# Mutating a minibinder against a DUF6285 domain-containing protein

The surface covered by this 85-residue minibinder was mostly helical, with exposed hydrophobic and aromatic side chains among charged and polar ones. It belonged to a DUF6285 domain-containing protein from Pseudomonadota. All structures and binding effects here, however plausible, were computed and not measured.

Target: MQDHPTPAEILESVATFLRDVVPSKLPPREAFDARVAANAVELVRRQLALNAETTQQDDAERQRLRSLLGSHGSLEELNQQLCARIAAGQLGLDDRELMEHLWTTTLAKVAVDQPTYASYQRTLAGRAGKE

Starting binder: SKEEEKLAIELLADVIEDAENGNLNAGLLMSLITLWQALFGNSSETFREIIKKLKRLKKAVEEFDNEEARKLIKEIKKLLKEVSS

In silico complex, binder last:
């Protein structure tokens, strides 16, 4: 039996207040700070509400990074490594595996964060047509 | 490809507009930085400047430096207008 409100419901309520109520009552700089706080609370809520899809996406990202880099580490370490090797010219846009990885990872993060972006929807349509 | 470049520019513009409203996501920024590095790392100075500022923005977000984040968001938005002709 789960008590209500749940932690996730509490966080959602706090984020909604910080995003939808507080900013209209503050000067612009403080309004921005309130929206940043709301977004941070929502990020914590998503982390606490881990699900199979999120876990599978992280595992898939790690596996692609291992294949591209030939090394182990945290996602943070591996992504820093990847960006540095691209900047050094050791991997580039002519590498099909790299470009599929970059788009797959970016689109997965947008899907969680803001699936309503018009640019995201256009990108999905374009990539689906190429399959 | 030119289509990929166009889509990457449009996507960053949407993300930066959300960032102006406080939607700051360091993980998404890292992914965009890496994508942009691959697509535009050898392009004109404006593209390389956007990459540099995105890296600084990610750091500001991770450090909870809202003033620096707000400044960088405005600068990146201005530079994006130059490449979105």
């Amino acid at each position: 039996m789960q008590d209500h409100p749940t932690p996730a419901e509490i966080l959602e309520s706090v984020a909604t207040f910080l995003r939808d109520v507080v900013p209209s009552k503050l000067p612009p700089r403080e309004a921005f700070d309130a929206r940043v706080a709301a977004n941070a609370v929502e990020l914590v809520r998503r982390q606490l509400a881990l699900n199979a899809e999120t876990t599978q996406q992280d595992d898939a990202e790690r596996q692609r990074l291992r294949s591209l880099l030939g090394s182990h580490g945290s996602l943070e370490e591996l992504n820093q490594q990847l960006c540095a090797r691209i900047a050094a010219g050791q991997l580039g846009l002519d590498d099909r595996e790299l470009m599929e990885h970059l788009w797959t990872t970016t689109l997965a993060k947008v899907a969680v964060d803001q699936p309503t972006y018009a640019s995201y929807q256009r990108t999905l349509a374009g990539r689906a047509g190429k399959e | 490809s030119k289509e990929e470049e166009k889509l990457a520019i449009e996507l960053l513009a949407d993300v930066i507009e959300d960032a102006e409203n406080g939607n700051l996501n360091a993980g998404l920024l890292m992914s965009l930085i890496t994508l942009w590095q691959a697509l535009f790392g050898n392009s004109s100075e404006t593209f390389r400047e956007i990459i540099k500022k995105l890296k600084r923005l990610k750091k500001a977000v991770e450090e909870f430096d809202n003033e620096e984040a707000r400044k960088l968001i405005k600068e990146i938005k201005k530079l994006l207008k130059e490449v979105s002709s």

Binder helix 1 ran past target W103, Y117 and R122, helix 2 lay against the target from N79 to V110, and helix 4 met F32. Each mutant was compared with the parent sequence, meaning the best design up to that point. Mutated positions are always the binder's.

## E10→Q, L39→W, R70→K

Per the model, binding after these mutations moved neither up nor down, so the parent sequence stayed. In helix 1, Q10 traded a salt bridge with target R122 for a hydrogen bond. W39 in helix 2 added target L93 to its M99 contact, and K70 in helix 4 no longer sat close to the like-charged target R29. Gains and losses may have cancelled.

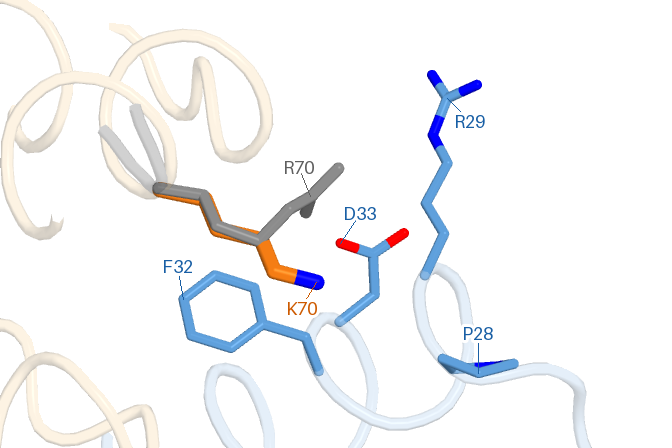
R70→K near target R29, F32 and D33, with the old side chain gray, the new one orange and target residues blue. These views use one predicted model apiece and draw its polar contacts as dashes; only those that persist from model to model count as bonds in the text.

## N21→W, A38→M

Introducing this pair was predicted to leave binding about intact, and neither was kept. W21, at the end of helix 1, retained a backbone hydrogen bond to target R35 and also leaned against it. M38 in helix 2 reached beyond target I86 to G92, L93, L98, M99 and L102, yet the extra hydrophobic contact brought no net gain.

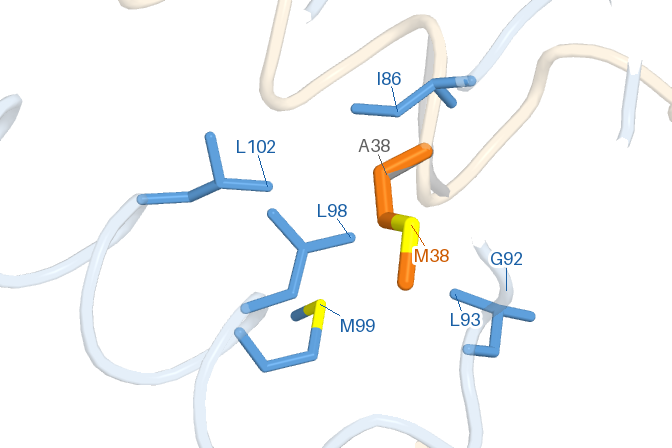
A38→M among target I86, L93, L98, M99 and L102.

## A8→K, L11→K, E20→R

These helix 1 mutations were evaluated for predicted binding, and the call was strongly unfavorable. The model could not place the mutant reliably. In the parent sequence, A8 rested on target W103 and L11 on V110 and Y117, while E20 only grazed the target. Burying lysines against those hydrophobic residues was probably costly.

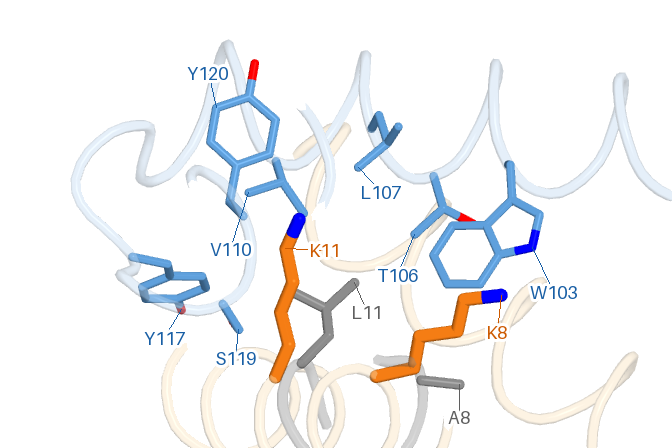
L11→K and A8→K laid onto the parent's pose, near target W103, V110 and Y117.

## L35→Q, A38→L

Modelled binding fell sharply with these helix 2 mutations. L35 had lain against target L102 and W103, whereas Q35 held only W103. L38 reached the same residues M38 had. A polar amide in this greasy patch was a plausible culprit, though the branched L38 could also have fitted poorly.

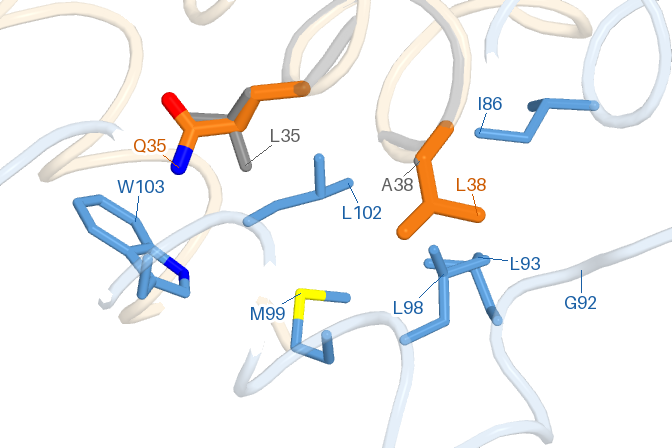
A38→L and L35→Q beside target I86, M99, L102 and W103.

## L7→I, D14→E, D18→S

Introducing these helix 1 mutations left predicted binding much the same, and the parent sequence stood. I7 shifted from target T123 to W103. S18 gave up hydrogen bonds to target Q114 and Y117, while the longer E14 kept those to S119 and added one to the A118 backbone, perhaps compensating.

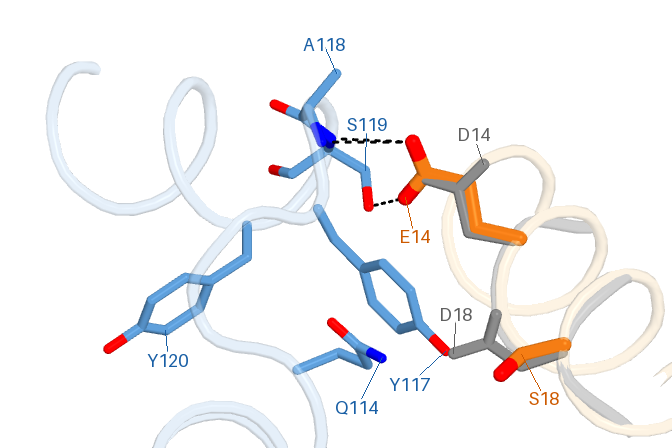
D14→E and D18→S near target Q114, Y117, A118 and S119.

## A8→G, E20→G

The computed call on these helix 1 glycines was neutral, so they were not retained. G8 lost most of alanine's contact with target W103, and position 20 remained marginal to F32 and R35. Neither original side chain appeared essential.

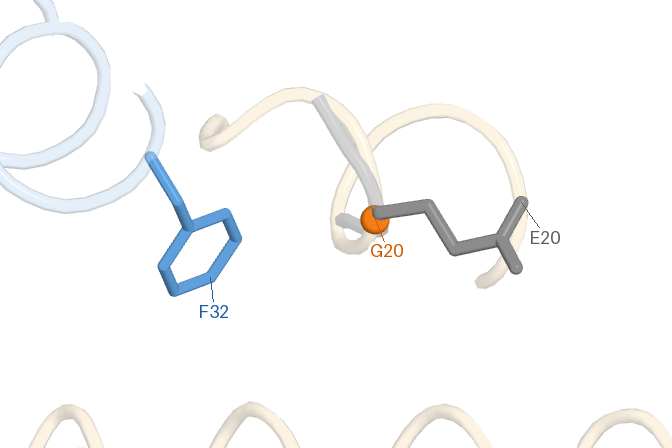
E20→G near target F32.

## E4→Y, A38→S

Per the model, binding moved steeply downward. Y4 in helix 1 still touched target W103 but lacked glutamate's hydrogen bond to it. S38 still touched target I86, placing a hydroxyl in hydrophobic surroundings. Either could have hurt, although the first mutant had lost that hydrogen bond with little net effect.

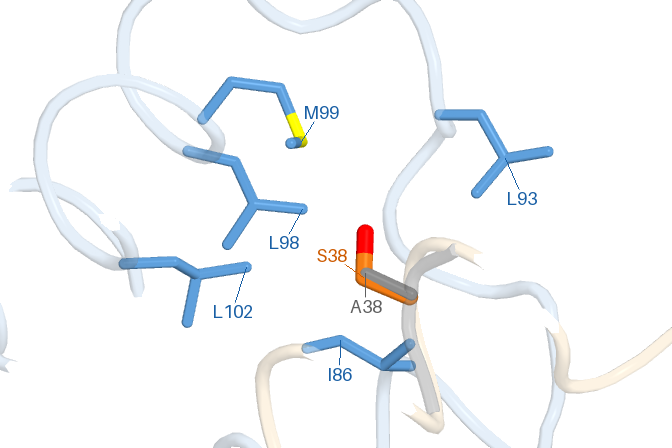
A38→S near target I86, L93, M99 and L102.

## L7→I, L28→V, R70→L

Introducing this set lowered predicted binding. I7 touched target W103 and T123, and L70 kept F32 while leaving R29. In helix 2, the shorter V28 exchanged hydrophobic target V110 for charged K109 and D113. Since I7 and another change at 70 had appeared in neutral mutants, suspicion fell on V28, which also suits helices less well than leucine.

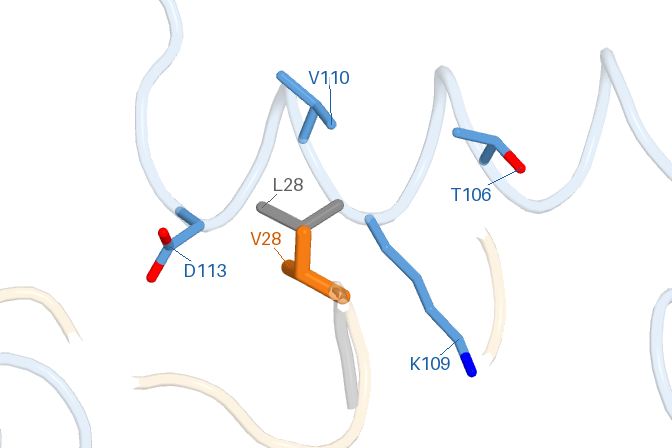
L28→V near target K109, V110 and D113.

## L7→M, L24→R

The predicted effect was favorable, and this mutant became the parent sequence. M7 spanned target W103 and T123, where leucine had touched only T123. I7 had done likewise in a worse mutant, so that span alone did not explain the gain. R24, in the loop before helix 2, stayed on target V36 but lost a backbone hydrogen bond to N39. Binder N25 and F64 gained contacts with target L43 and A37, respectively, suggesting that the loops had resettled.

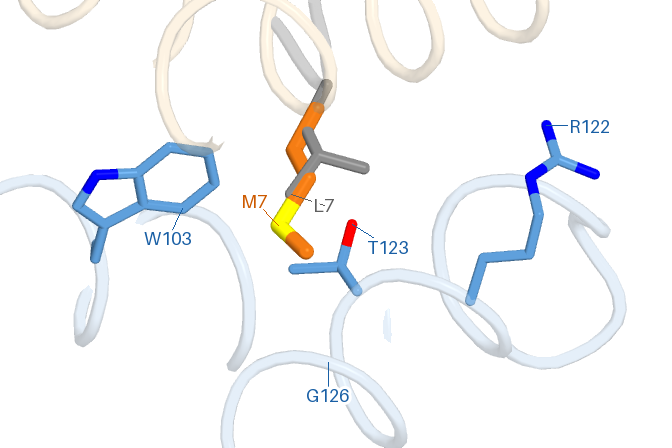
L7→M near target W103, R122 and T123.

## L11→Q, K55→Q

Modelled binding moved downward from the new parent sequence. L11, here resting on target S119, became a glutamine that only skimmed V110, S119, Y120 and T123. Position 55 in helix 3 lost a faint contact with target C83. Together with the earlier lysine, this suggested that position 11 preferred a hydrophobic residue.

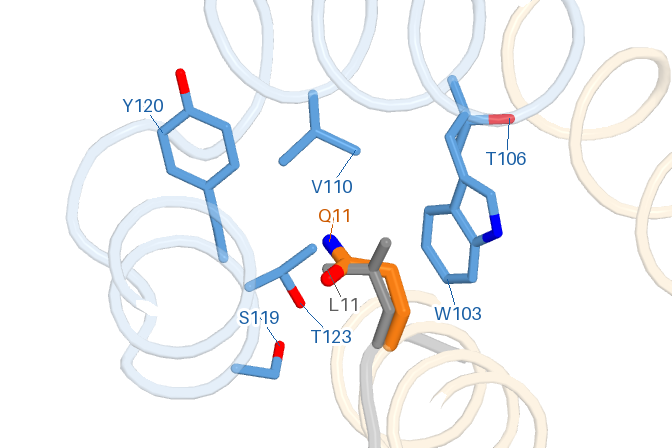
L11→Q near target V110, S119, Y120 and T123.

## E4→Y, S31→T, L35→W

Introducing these mutations was predicted to weaken binding greatly. Y4 again lacked the hydrogen bond to target W103, and T31 in helix 2 switched its hydrogen bond from target T106 to K109. W35 added contacts with target L93, M99 and T106, but binder M7, A8 and L11 all lost contacts. The larger rings may have wedged helix 1 away.

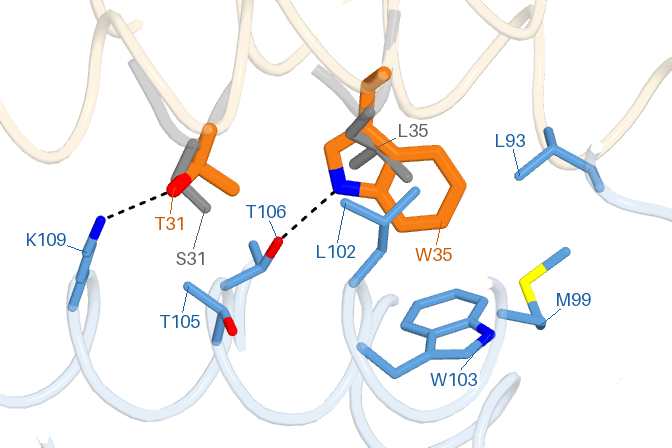
L35→W and S31→T near target L102, W103, T106 and K109.

## E3→H, E67→Y

This pair was judged neutral for predicted binding and was not carried forward. Neither original residue had a lasting hold on the target. H3 in helix 1 merely brushed target G126, and Y67 in helix 4 found no stable partner.

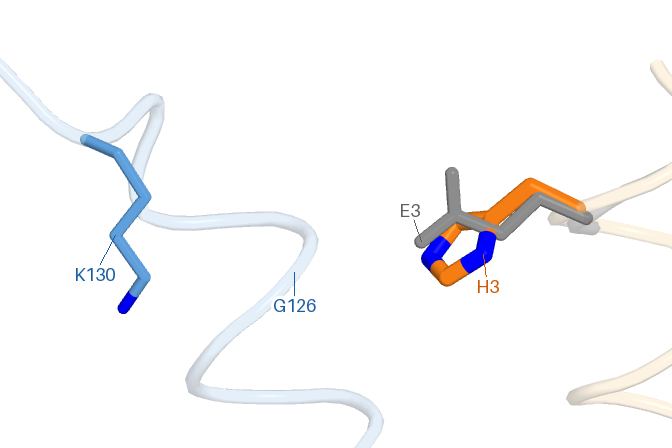
E3→H near target G126 and K130.

## S31→Q, T34→L

Per the model, binding moved upward, and both helix 2 mutations joined the parent sequence. Q31 kept a hydrogen bond to target T106, added one to the L102 backbone and reached T105. L34 retained target L82 and C83 while exchanging L102 for N79. Glutamine's reach and leucine's fit to a largely nonpolar patch could both have helped.

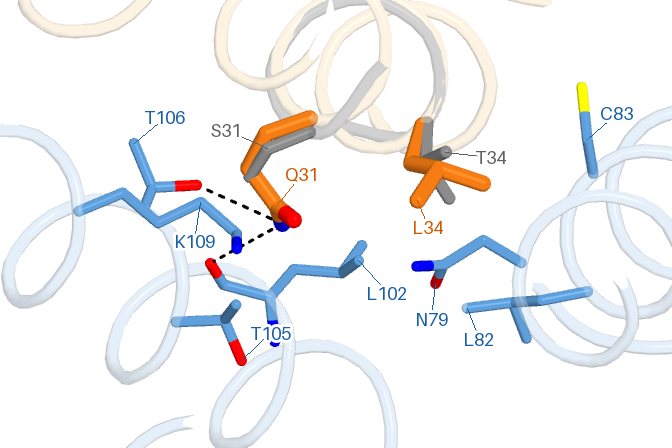
S31→Q and T34→L near target N79, L82, C83, L102 and T106.

## Q37→M, A38→L, F64→L

Introducing this trio cut predicted binding severely, leaving no trustworthy bound arrangement. In the parent sequence, Q37 in helix 2 had touched target I86 and A87, A38 had touched I86, and loop residue F64 had covered A37 and A40. Crowding near I86 or loss of the aromatic ring were possible causes.

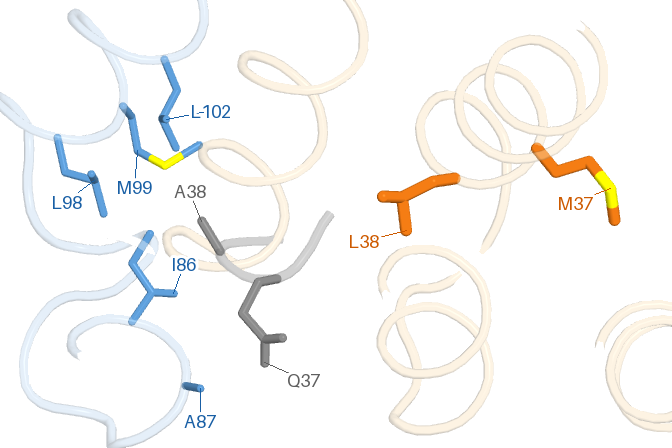
A38→L and Q37→M laid onto the parent's pose, near target I86, A87 and L102.

## E10→D, L32→S, W36→F

The computed call was favorable, and all three entered the parent sequence. D10 preserved the salt bridge to target R122 with a shorter side chain. Positions 32 and 36 in helix 2 had no persistent target contact before or after. Binder L34, L35 and Q37 picked up target L102, T106 and C83, respectively, while Q31 lost its bond to the L102 backbone. Helix 2 may have reseated, but the contacts did not identify a cause.

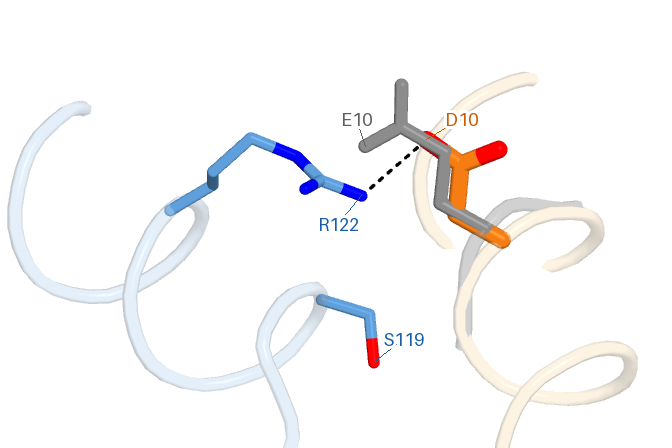
E10→D near target S119 and R122.

## A38→M, F64→M

Modelled binding declined, and the parent sequence was retained. M38 again extended past target I86 toward L98, M99 and L102, while M64 kept target V36 and A37 but lost A40. Because M38 had been in a neutral mutant earlier, losing the phenylalanine seemed the likelier cause.

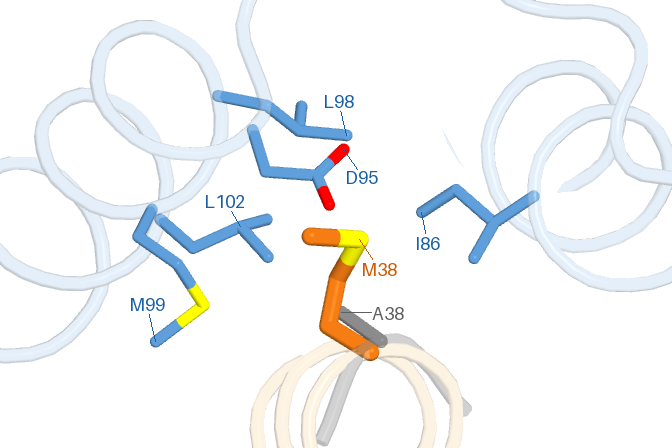
A38→M near target I86, D95, L98, M99 and L102.

## The resulting design

The best design overall carried L7→M, E10→D, L24→R, S31→Q, L32→S, T34→L and W36→F. Its predicted binding was far better than the starting binder's, with a confidently modelled interface.

Final binder: SKEEEKMAIDLLADVIEDAENGNRNAGLLMQSILLFQALFGNSSETFREIIKKLKRLKKAVEEFDNEEARKLIKEIKKLLKEVSS

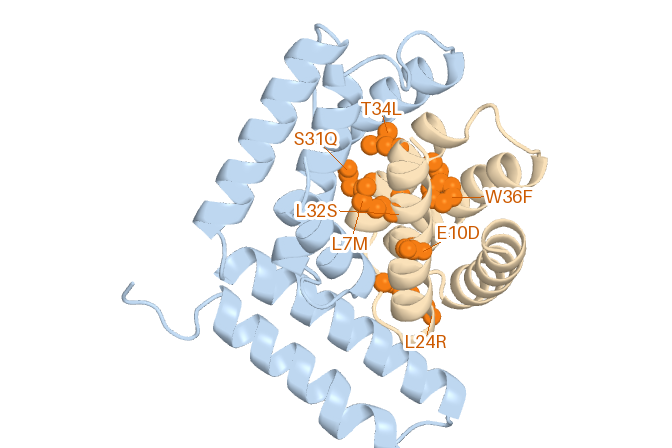
The final complex, with the target pale blue, the binder pale orange and side chains that differ from the start as orange spheres.

## What this target wanted from a binder

The predictions favored hydrophobic binder residues along the paired helices: M7 at target W103 and T123, L11 at Y117, L28 at V110, L34 at L82 and C83, and L35 at L102 and W103. An aromatic F64 suited target V36, A37 and A40. Since mutations always came in groups, these individual preferences remained inferences.

Polar binder residues completed the favored interface, with E4 bonding to target W103, D10 to R122, D14 to S119 and Q31 to T106. Binder positions 3, 20 and 67 appeared permissive.

The predictions argued against charged or polar residues at binder position 11, glutamine or tryptophan at 35, tyrosine at 4, and probably smaller residues at 28 and 64. At 38, no mutant replacing alanine improved, even when the new side chain touched much more of the target.